Side-chain changes in a nanobody against an HTH hxlR-type domain-containing protein

Target, an HTH hxlR-type domain-containing protein: MTQKNNYDRPYGCSVEATLSVIGGRWKPVIIFNLLQNDVLRFGELKKKIKGITQRMLVNQLRELEKDNIVARKVYAEVPPRVEYSLTDYGRTLEPIMISMRDWGAEHMNVKCD

Starting nanobody, numbered sequentially rather than by an antibody scheme: EVQLVESGGGLVKPGGSLRLSCAASGFIFDDNIMFWFRQAPGKEREFVSAIVSADRTLYADSVKGRFTISRDNAKNSLYLQMNSLRAEDTAVYYCVTLDENTEDEESYWGQGTLVTVSS

This is the structural model for those sequences.
Amino acid sequence: MTQKNNYDRPYGCSVEATLSVIGGRWKPVIIFNLLQNDVLRFGELKKKIKGITQRMLVNQLRELEKDNIVARKVYAEVPPRVEYSLTDYGRTLEPIMISMRDWGAEHMNVKCD
Amino acid sequence: EVQLVESGGGLVKPGGSLRLSCAASGFIFDDNIMFWFRQAPGKEREFVSAIVSADRTLYADSVKGRFTISRDNAKNSLYLQMNSLRAEDTAVYYCVTLDENTEDEESYWGQGTLVTVSS
Repeated sequence: MTQKNNYDRPYGCSVEATLSVIGGRWKPVIIFNLLQNDVLRFGELKKKIKGITQRMLVNQLRELEKDNIVARKVYAEVPPRVEYSLTDYGRTLEPIMISMRDWGAEHMNVKCD
Repeated sequence: EVQLVESGGGLVKPGGSLRLSCAASGFIFDDNIMFWFRQAPGKEREFVSAIVSADRTLYADSVKGRFTISRDNAKNSLYLQMNSLRAEDTAVYYCVTLDENTEDEESYWGQGTLVTVSS
């Protein structure tokens, strides 16, 4: 069984590539919050994302960092602190995130600033 | 529950080398940023080095080129190779992690290991 024989969709690979980076339940929401707030600490980000566990957020942030979407800035003060922001590359996702927000708001009649 | 135990400190002559170790437990070692801080007699604690991710390390200017931080995730261990030691490197060295798994972002500090550089 396979739907593999008739691939004539020119955008299928491109959309899959996008989803490989930002796909899933949490990554678009993480990216959106960092667009909205510029810089957040881990605890602040976790509070803004309803339902995410600490372990899930760590894993998601690590994957986004590996993909060069999120920057993890370490301040070597006493005590040390860490901040999260979008990289310049990550910020290029803004039109996509805005479109997702706008479509979702219309579809479900929900609002997220 | 977080435990950080440093070892490898001692007395060494200027120009010598020493390797510090830190055994870690009670958290997911692979995901946490690990630091070395130090406190010289009569001084405030200061940053020495950090390993942020597999290939991203940070060093204080005073130790850059002389110290090398590394980690072994299989052994839950952090290391600091200290070469070309100078008298001003005399300090208690602390292994530190920032607990990103909590909303409090608390830092956890080991008990420290003393390094004395003296002729």

Every structure and outcome here reflects a computed prediction of the interface, not a laboratory measurement.

1. All told, the E103T mutant is predicted to bind about as well as the starting design. Glutamate 103, in the binder's CDR3, only grazes target G43 and K47. Threonine stays just as peripheral, brushing the same residues and target E44. A negative charge this loosely engaged with a lysine seems to contribute little, and the starting design is kept.

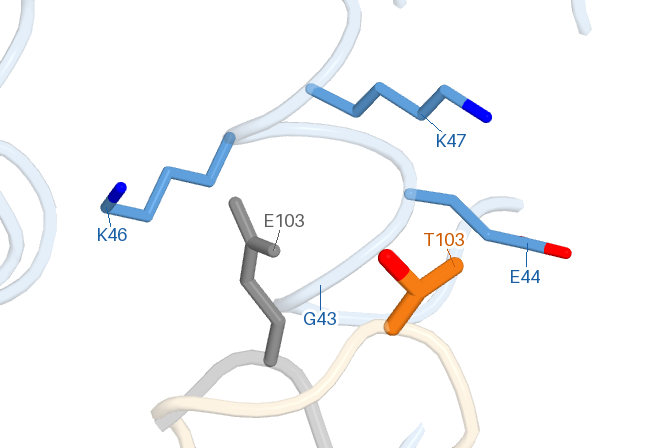
E103T beside target G43, E44, K46 and K47, with the old side chain gray, the new one orange and target residues blue. In every panel, a dashed line is a polar contact in that particular model; the description keeps to bonds found in a majority of the models.

2. With T102Y+E105L in place, the binder is predicted to underperform the starting design. Within CDR3, T102 has no lasting contact, whereas E105 lies against target R41 and forms a salt bridge with it. The mutant cannot be placed reliably on the target, so its contacts are unknown. Leucine's inability to pair with arginine is a plausible cause, although the bulky tyrosine may also contribute. Neither change is kept.

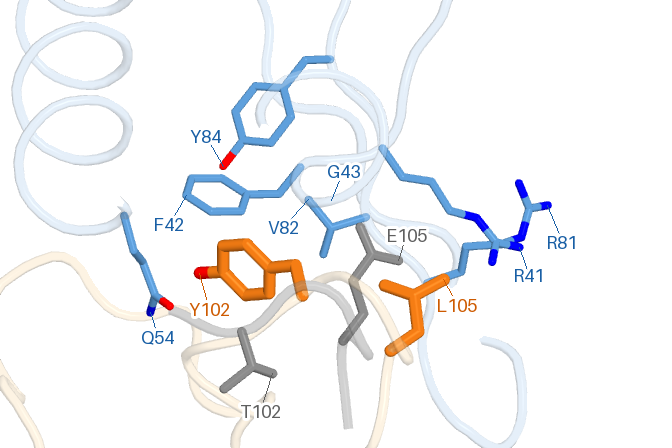
T102Y+E105L with target R41, F42, G43, Q54, R81, V82 and Y84.

3. The takeaway for L98F+E103L is that predicted binding deteriorates sharply. In the starting design, CDR3 residue L98 rests against target R81 and V82, while E103 sits at the fringe. No dependable arrangement emerges for the mutant complex. Since position 103 tolerates threonine, suspicion falls on a rigid ring replacing the smaller leucine at 98, but the pair does not separate the effects. Both are dropped.

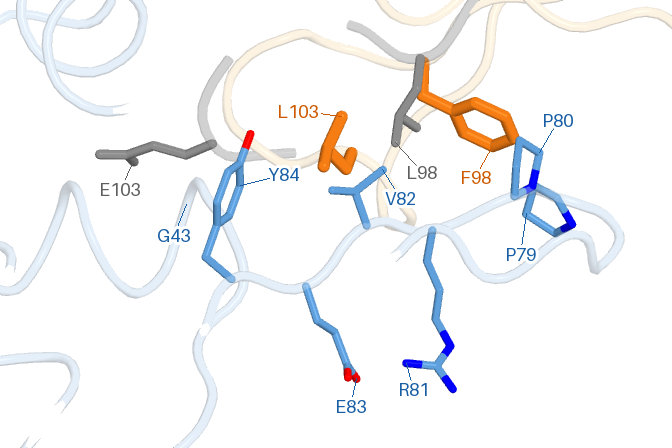
L98F+E103L, with the mutant laid onto the earlier design's pose, near target G43 and P79 through Y84.

4. F35E+R56K renders the modelled binder far less sticky toward the target. F35 in CDR1 normally covers target V74 and P80, and R56 in CDR2 hydrogen-bonds to the backbone of target R72. The mutant's placement is too uncertain to read. Burying a carboxylate against that nonpolar patch would probably be costly, and lysine may not reproduce the arginine's hydrogen bond. The starting design stands.

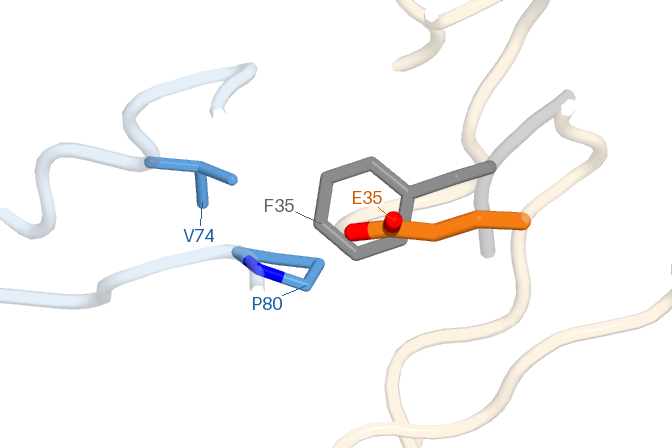
The F35E change beside target V74 and P80.

5. What I33F+E105Q does to computed binding is weaken it. In CDR1, phenylalanine keeps the isoleucine's contacts with target R72 and V82 and also reaches V74. In CDR3, glutamine gives up the salt bridge to target R41, instead leaning on V82 and hydrogen-bonding to its backbone. The new contacts may not repay the lost charge pair, or the ring may fit awkwardly. The pair is set aside.

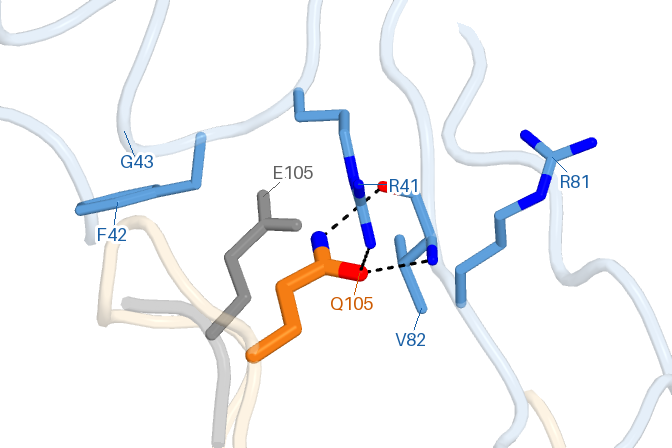
The E105Q change among target R41, F42, G43, R81 and V82.

6. Overall, the T102A mutant is expected to bind much as the starting design does. Neither threonine nor alanine at this CDR3 position holds a steady contact with the target. The threonine's hydroxyl and branched shape therefore appear dispensable, but removing them offers no advantage, and the change is not carried forward.

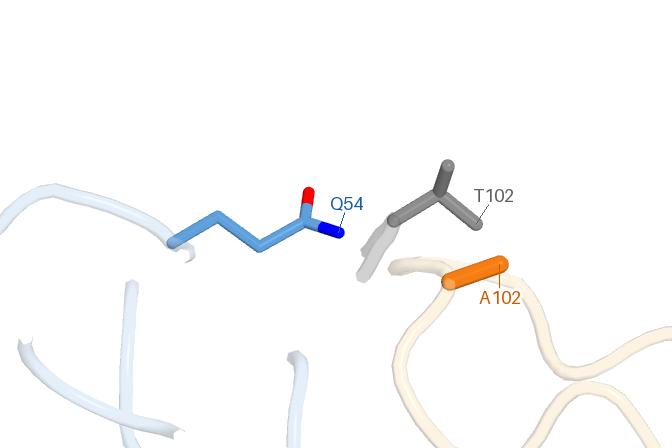
T102A shown with target Q54.

7. With F35I in place, the binder falls short of the starting design in predicted binding. Isoleucine still meets target P80 but no longer reaches V74. Because this CDR1 change stands alone, it suggests that nonpolar character is not enough: the site seems to need the length and broad face of the ring to span both target residues. Phenylalanine stays.

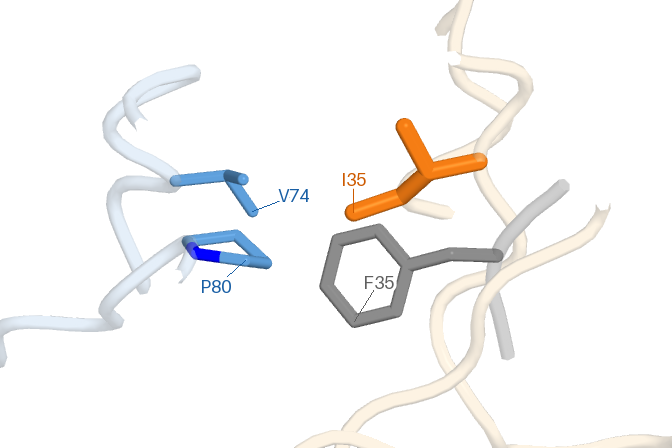
F35I next to target V74 and P80.

8. For F35T, the result is a large drop in predicted binding. The phenylalanine's contacts with target V74 and P80 give way to a complex with no trustworthy geometry. Threonine is smaller and more polar than isoleucine and fares worse, which fits a patch that needs generous nonpolar cover. The starting sequence remains the best design so far.

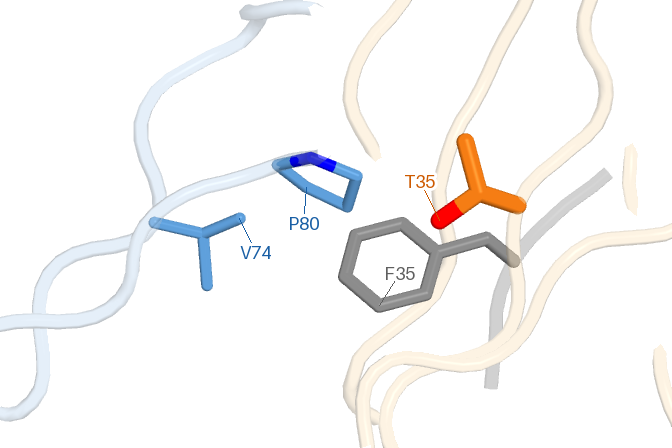
F35T next to target V74 and P80.

9. N101F makes the binder stickier toward the target in the prediction. The CDR3 asparagine only skims target F42 and Q54, whereas phenylalanine settles against both and extends to V58. A large ring presumably buries surface that the small amide leaves exposed. Nearby, binder E100 takes over the contact with target V82 from binder I33. The N101F mutant becomes the best design so far.

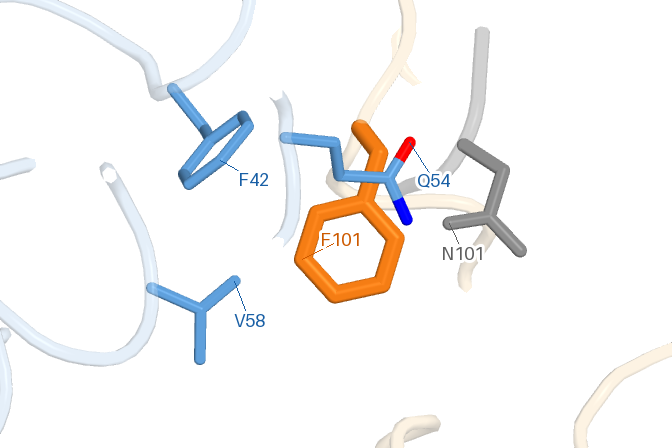
N101F, with the old binder laid onto the new pose, beside target F42, Q54 and V58.

10. The effect of L58M+E100D is to weaken predicted binding relative to the N101F design. Methionine in CDR2 preserves the leucine's contact with target V74. In CDR3, however, E100 forms a salt bridge with target R72, touches V82 and hydrogen-bonds to Y84, while aspartate merely brushes target F42, G43 and Q54. Binder I33 regains target V82. The shorter reach of aspartate is the likelier problem, since the charge is unchanged. Neither change is retained.

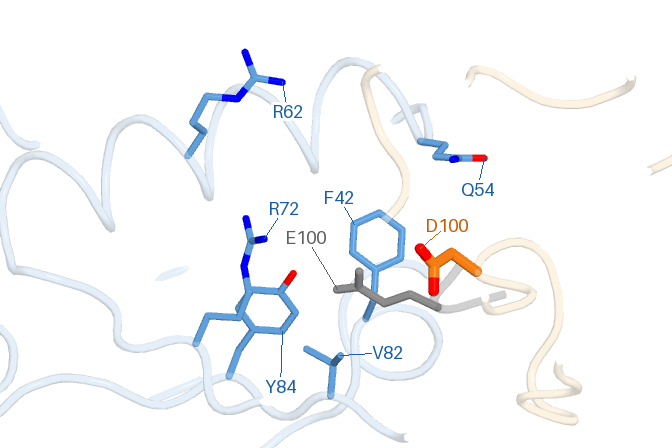
The E100D change among target F42, Q54, R62, R72, V82 and Y84.

11. All told, the F101L+S107A mutant is computed to bind more weakly than the best design so far. Leucine at 101 holds target V58 but lets go of F42 and Q54. Further along CDR3, serine's contact with target P80 fades to a light touch on P79 and P80. Binder E100 trades target V82 for a salt bridge to R62, binder E103 loses a salt bridge to target K47, and binder E105 leaves target R81. The smaller side chains appear to loosen the loop's fit, and both are discarded.

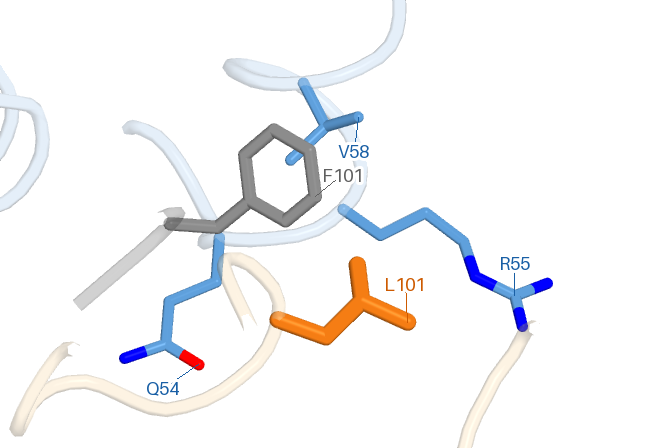
The F101L change, with the old binder laid onto the new pose, near target Q54, R55 and V58.

12. With I33V in place, the binder is predicted to roughly match the best design so far. The smaller CDR1 side chain contacts target V74 instead of R72. Binder D31 gains backbone hydrogen bonds to target R62 and R72, but binder R56 loses a salt bridge to target E65, and binder E105 loses its hold on target R81 and the V82 backbone. Gains and losses seem to cancel, and the N101F design stands.

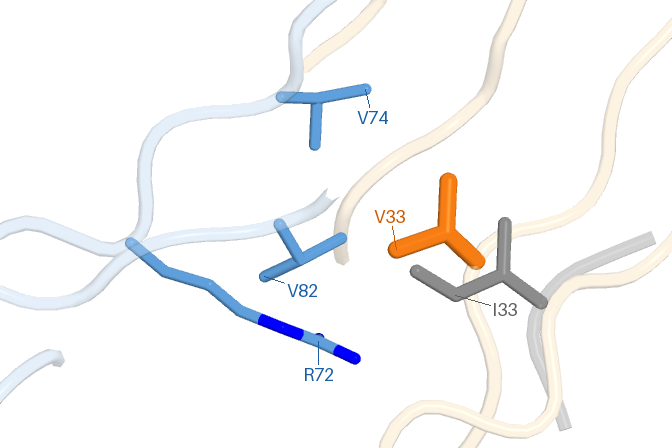
I33V beside target R72, V74 and V82.

13. The takeaway for I33V+D104P is that predicted binding improves. Valine again shifts from target R72 to V74, and binder D31 gains a backbone hydrogen bond to target R62. In CDR3, D104 barely reaches target R41 and proline makes no stable contact, while E105 releases target R81 and V82 and S107 eases off target P80. These contacts do not explain the gain. As I33V alone is neutral, proline may help by restraining the loop, by itself or together with valine. Both changes join N101F in the best design so far.

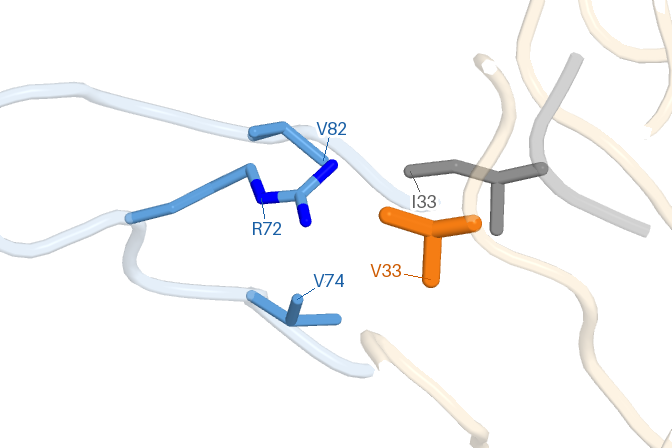
The I33V change of I33V+D104P, with target R72, V74 and V82.

14. V52I+F101I leaves the modelled binder less sticky toward the target. V52 in CDR2 lies against target R72 and makes a backbone hydrogen bond with it, whereas isoleucine contacts target V74 instead. At binder position 101, isoleucine keeps target F42 and Q54 but misses V58. Either loss could account for the decline, and the pair is not kept.

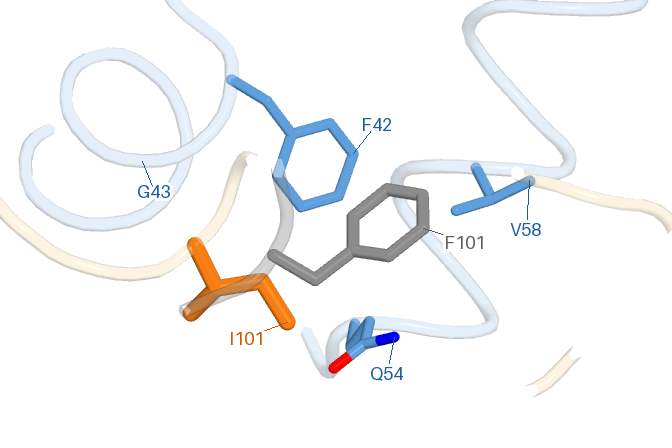
The F101I change near target F42, G43, Q54 and V58.

15. What F35V+V52Q does to predicted binding is weaken it greatly. Valine at 35 retains only target P80, and binder L58 also slips off target V74. Glutamine at 52 still rests on target R72, but without the backbone hydrogen bond. Reduced cover of V74 echoes F35I and is a likely cause, though the CDR2 change may deepen the loss. Both changes are rejected.

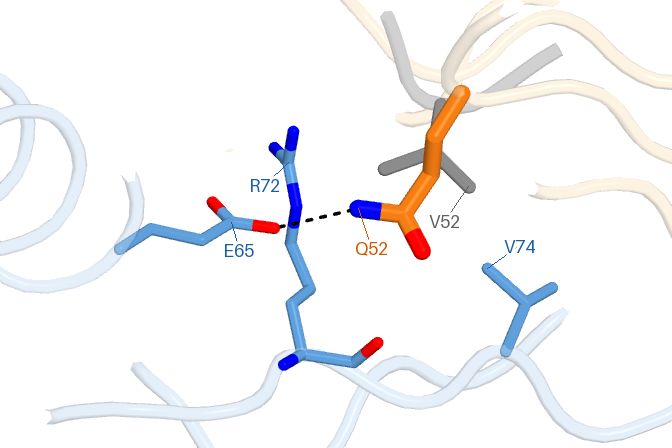
The V52Q change beside target E65, R72 and V74.

16. On balance, the I28N+F101P mutant is expected to bind more weakly than the best design so far. CDR1 position 28 only grazes target R55 with either side chain. Proline at 101 meets target F42 and Q54 but not V58, and it may also reshape CDR3: binder E100 stops lying against target Y84, and binder E103 comes close to the like-charged target E44. This points toward position 101 without isolating it, and neither change is adopted.

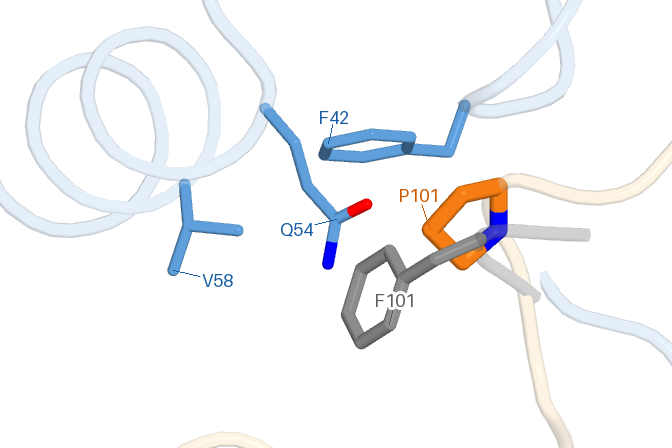
The F101P change with target F42, Q54 and V58.

17. With S107D in place, computed binding is about level with the best design so far. The CDR3 serine lightly touches target P79 and P80, while aspartate sits more firmly on P79. Meanwhile, binder framework residue F37 loses target P80. The exchange appears even, and prolines offer a carboxylate no charged partner. Serine is retained.

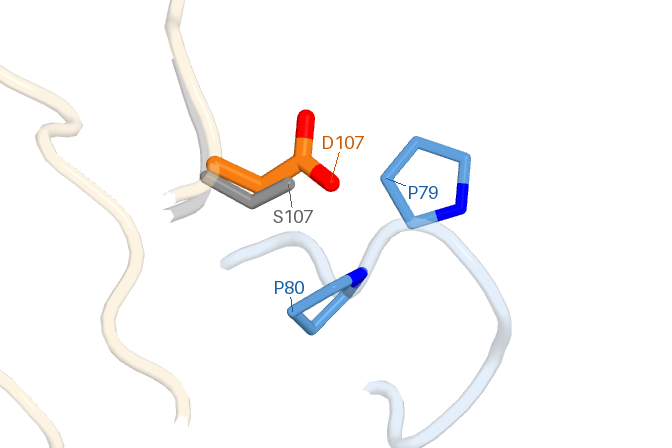
S107D beside target P79 and P80.

18. For V33P+E105D, the result is that predicted binding deteriorates. Proline in CDR1 gives up valine's contact with target V74 and only skirts R72 and V82. Binder D31 also loses its backbone hydrogen bond to target R62. Because aspartate at 105 preserves the salt bridge to target R41, a distorted CDR1 backbone is the more plausible explanation. The best design so far is unchanged.

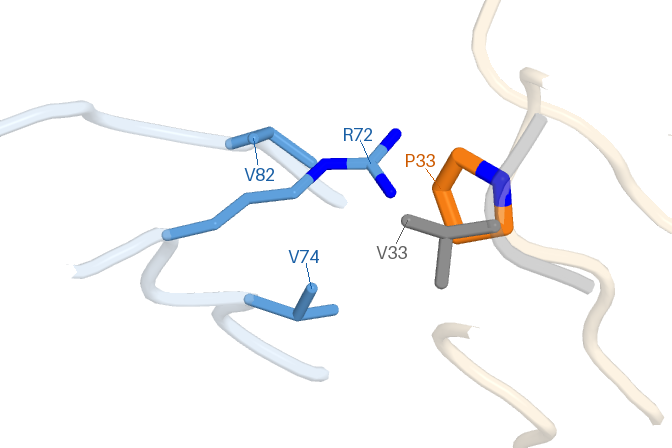
The V33P change near target R72, V74 and V82.

19. D30S+N32F renders the binder stickier toward the target in the prediction. Neither CDR1 position makes a persistent target contact before or after. The only new feature is that binder R56 approaches the like-charged target R72, so the contacts do not account for the improvement. An indirect effect on loop shape is possible, but neither change can be credited alone. Both are carried forward.

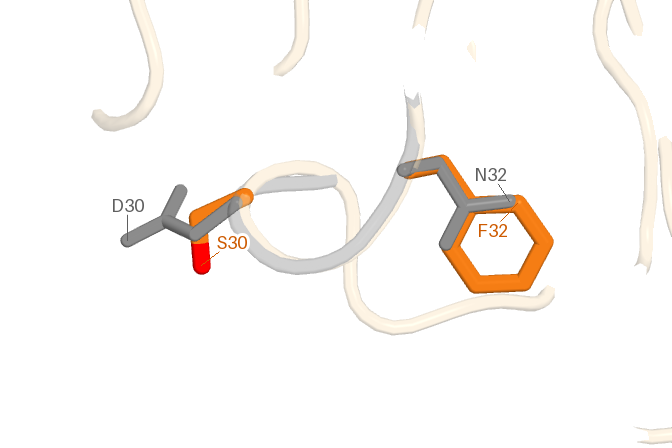
D30S+N32F, with no target residue close enough to be drawn.

The best design overall carries D30S+N32F+I33V+N101F+D104P. It is predicted to bind far better than the starting nanobody, and its interface is modelled with confidence.

Final sequence: EVQLVESGGGLVKPGGSLRLSCAASGFIFSDFVMFWFRQAPGKEREFVSAIVSADRTLYADSVKGRFTISRDNAKNSLYLQMNSLRAEDTAVYYCVTLDEFTEPEESYWGQGTLVTVSS

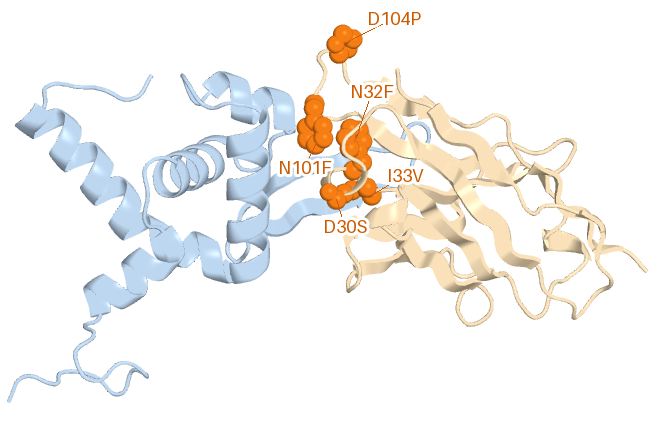
The whole final complex, with the target pale blue, the binder pale orange and side chains that differ from the start as orange spheres.

The predictions favor broad nonpolar cover of the target's strands and loop from V74 to V82. Binder F35 spans target V74 and P80, supported by the aliphatic binder residues V33, L58, V96 and L98. Framework residues F37, R45, F47 and W109 line the target loop from A76 to P80. A second aromatic ring, at binder position 101, bridges target F42, Q54 and V58, and it is the only change shown to improve predicted binding on its own.

Around this core, the favored design meets the target's polar groups with acidic side chains. Binder E100 reaches target Y84, binder E105 pairs with target R41, and binder D31 with target R55. Binder E103 pairs with target K47, although threonine serves equally well there in the starting design. In CDR2, V52 and R56 hold target R72 through side-chain contact and a hydrogen bond to its backbone. Binder S30, F32 and P104 belong to favorable pairs of changes despite making no steady contact.

The predictions argue most clearly against a smaller or polar residue at binder position 35. With less certainty, because the changes come in pairs, they also disfavor replacing the ring at 101, shortening E100, neutralizing E105, enlarging L98 or V52, and putting phenylalanine or proline at 33.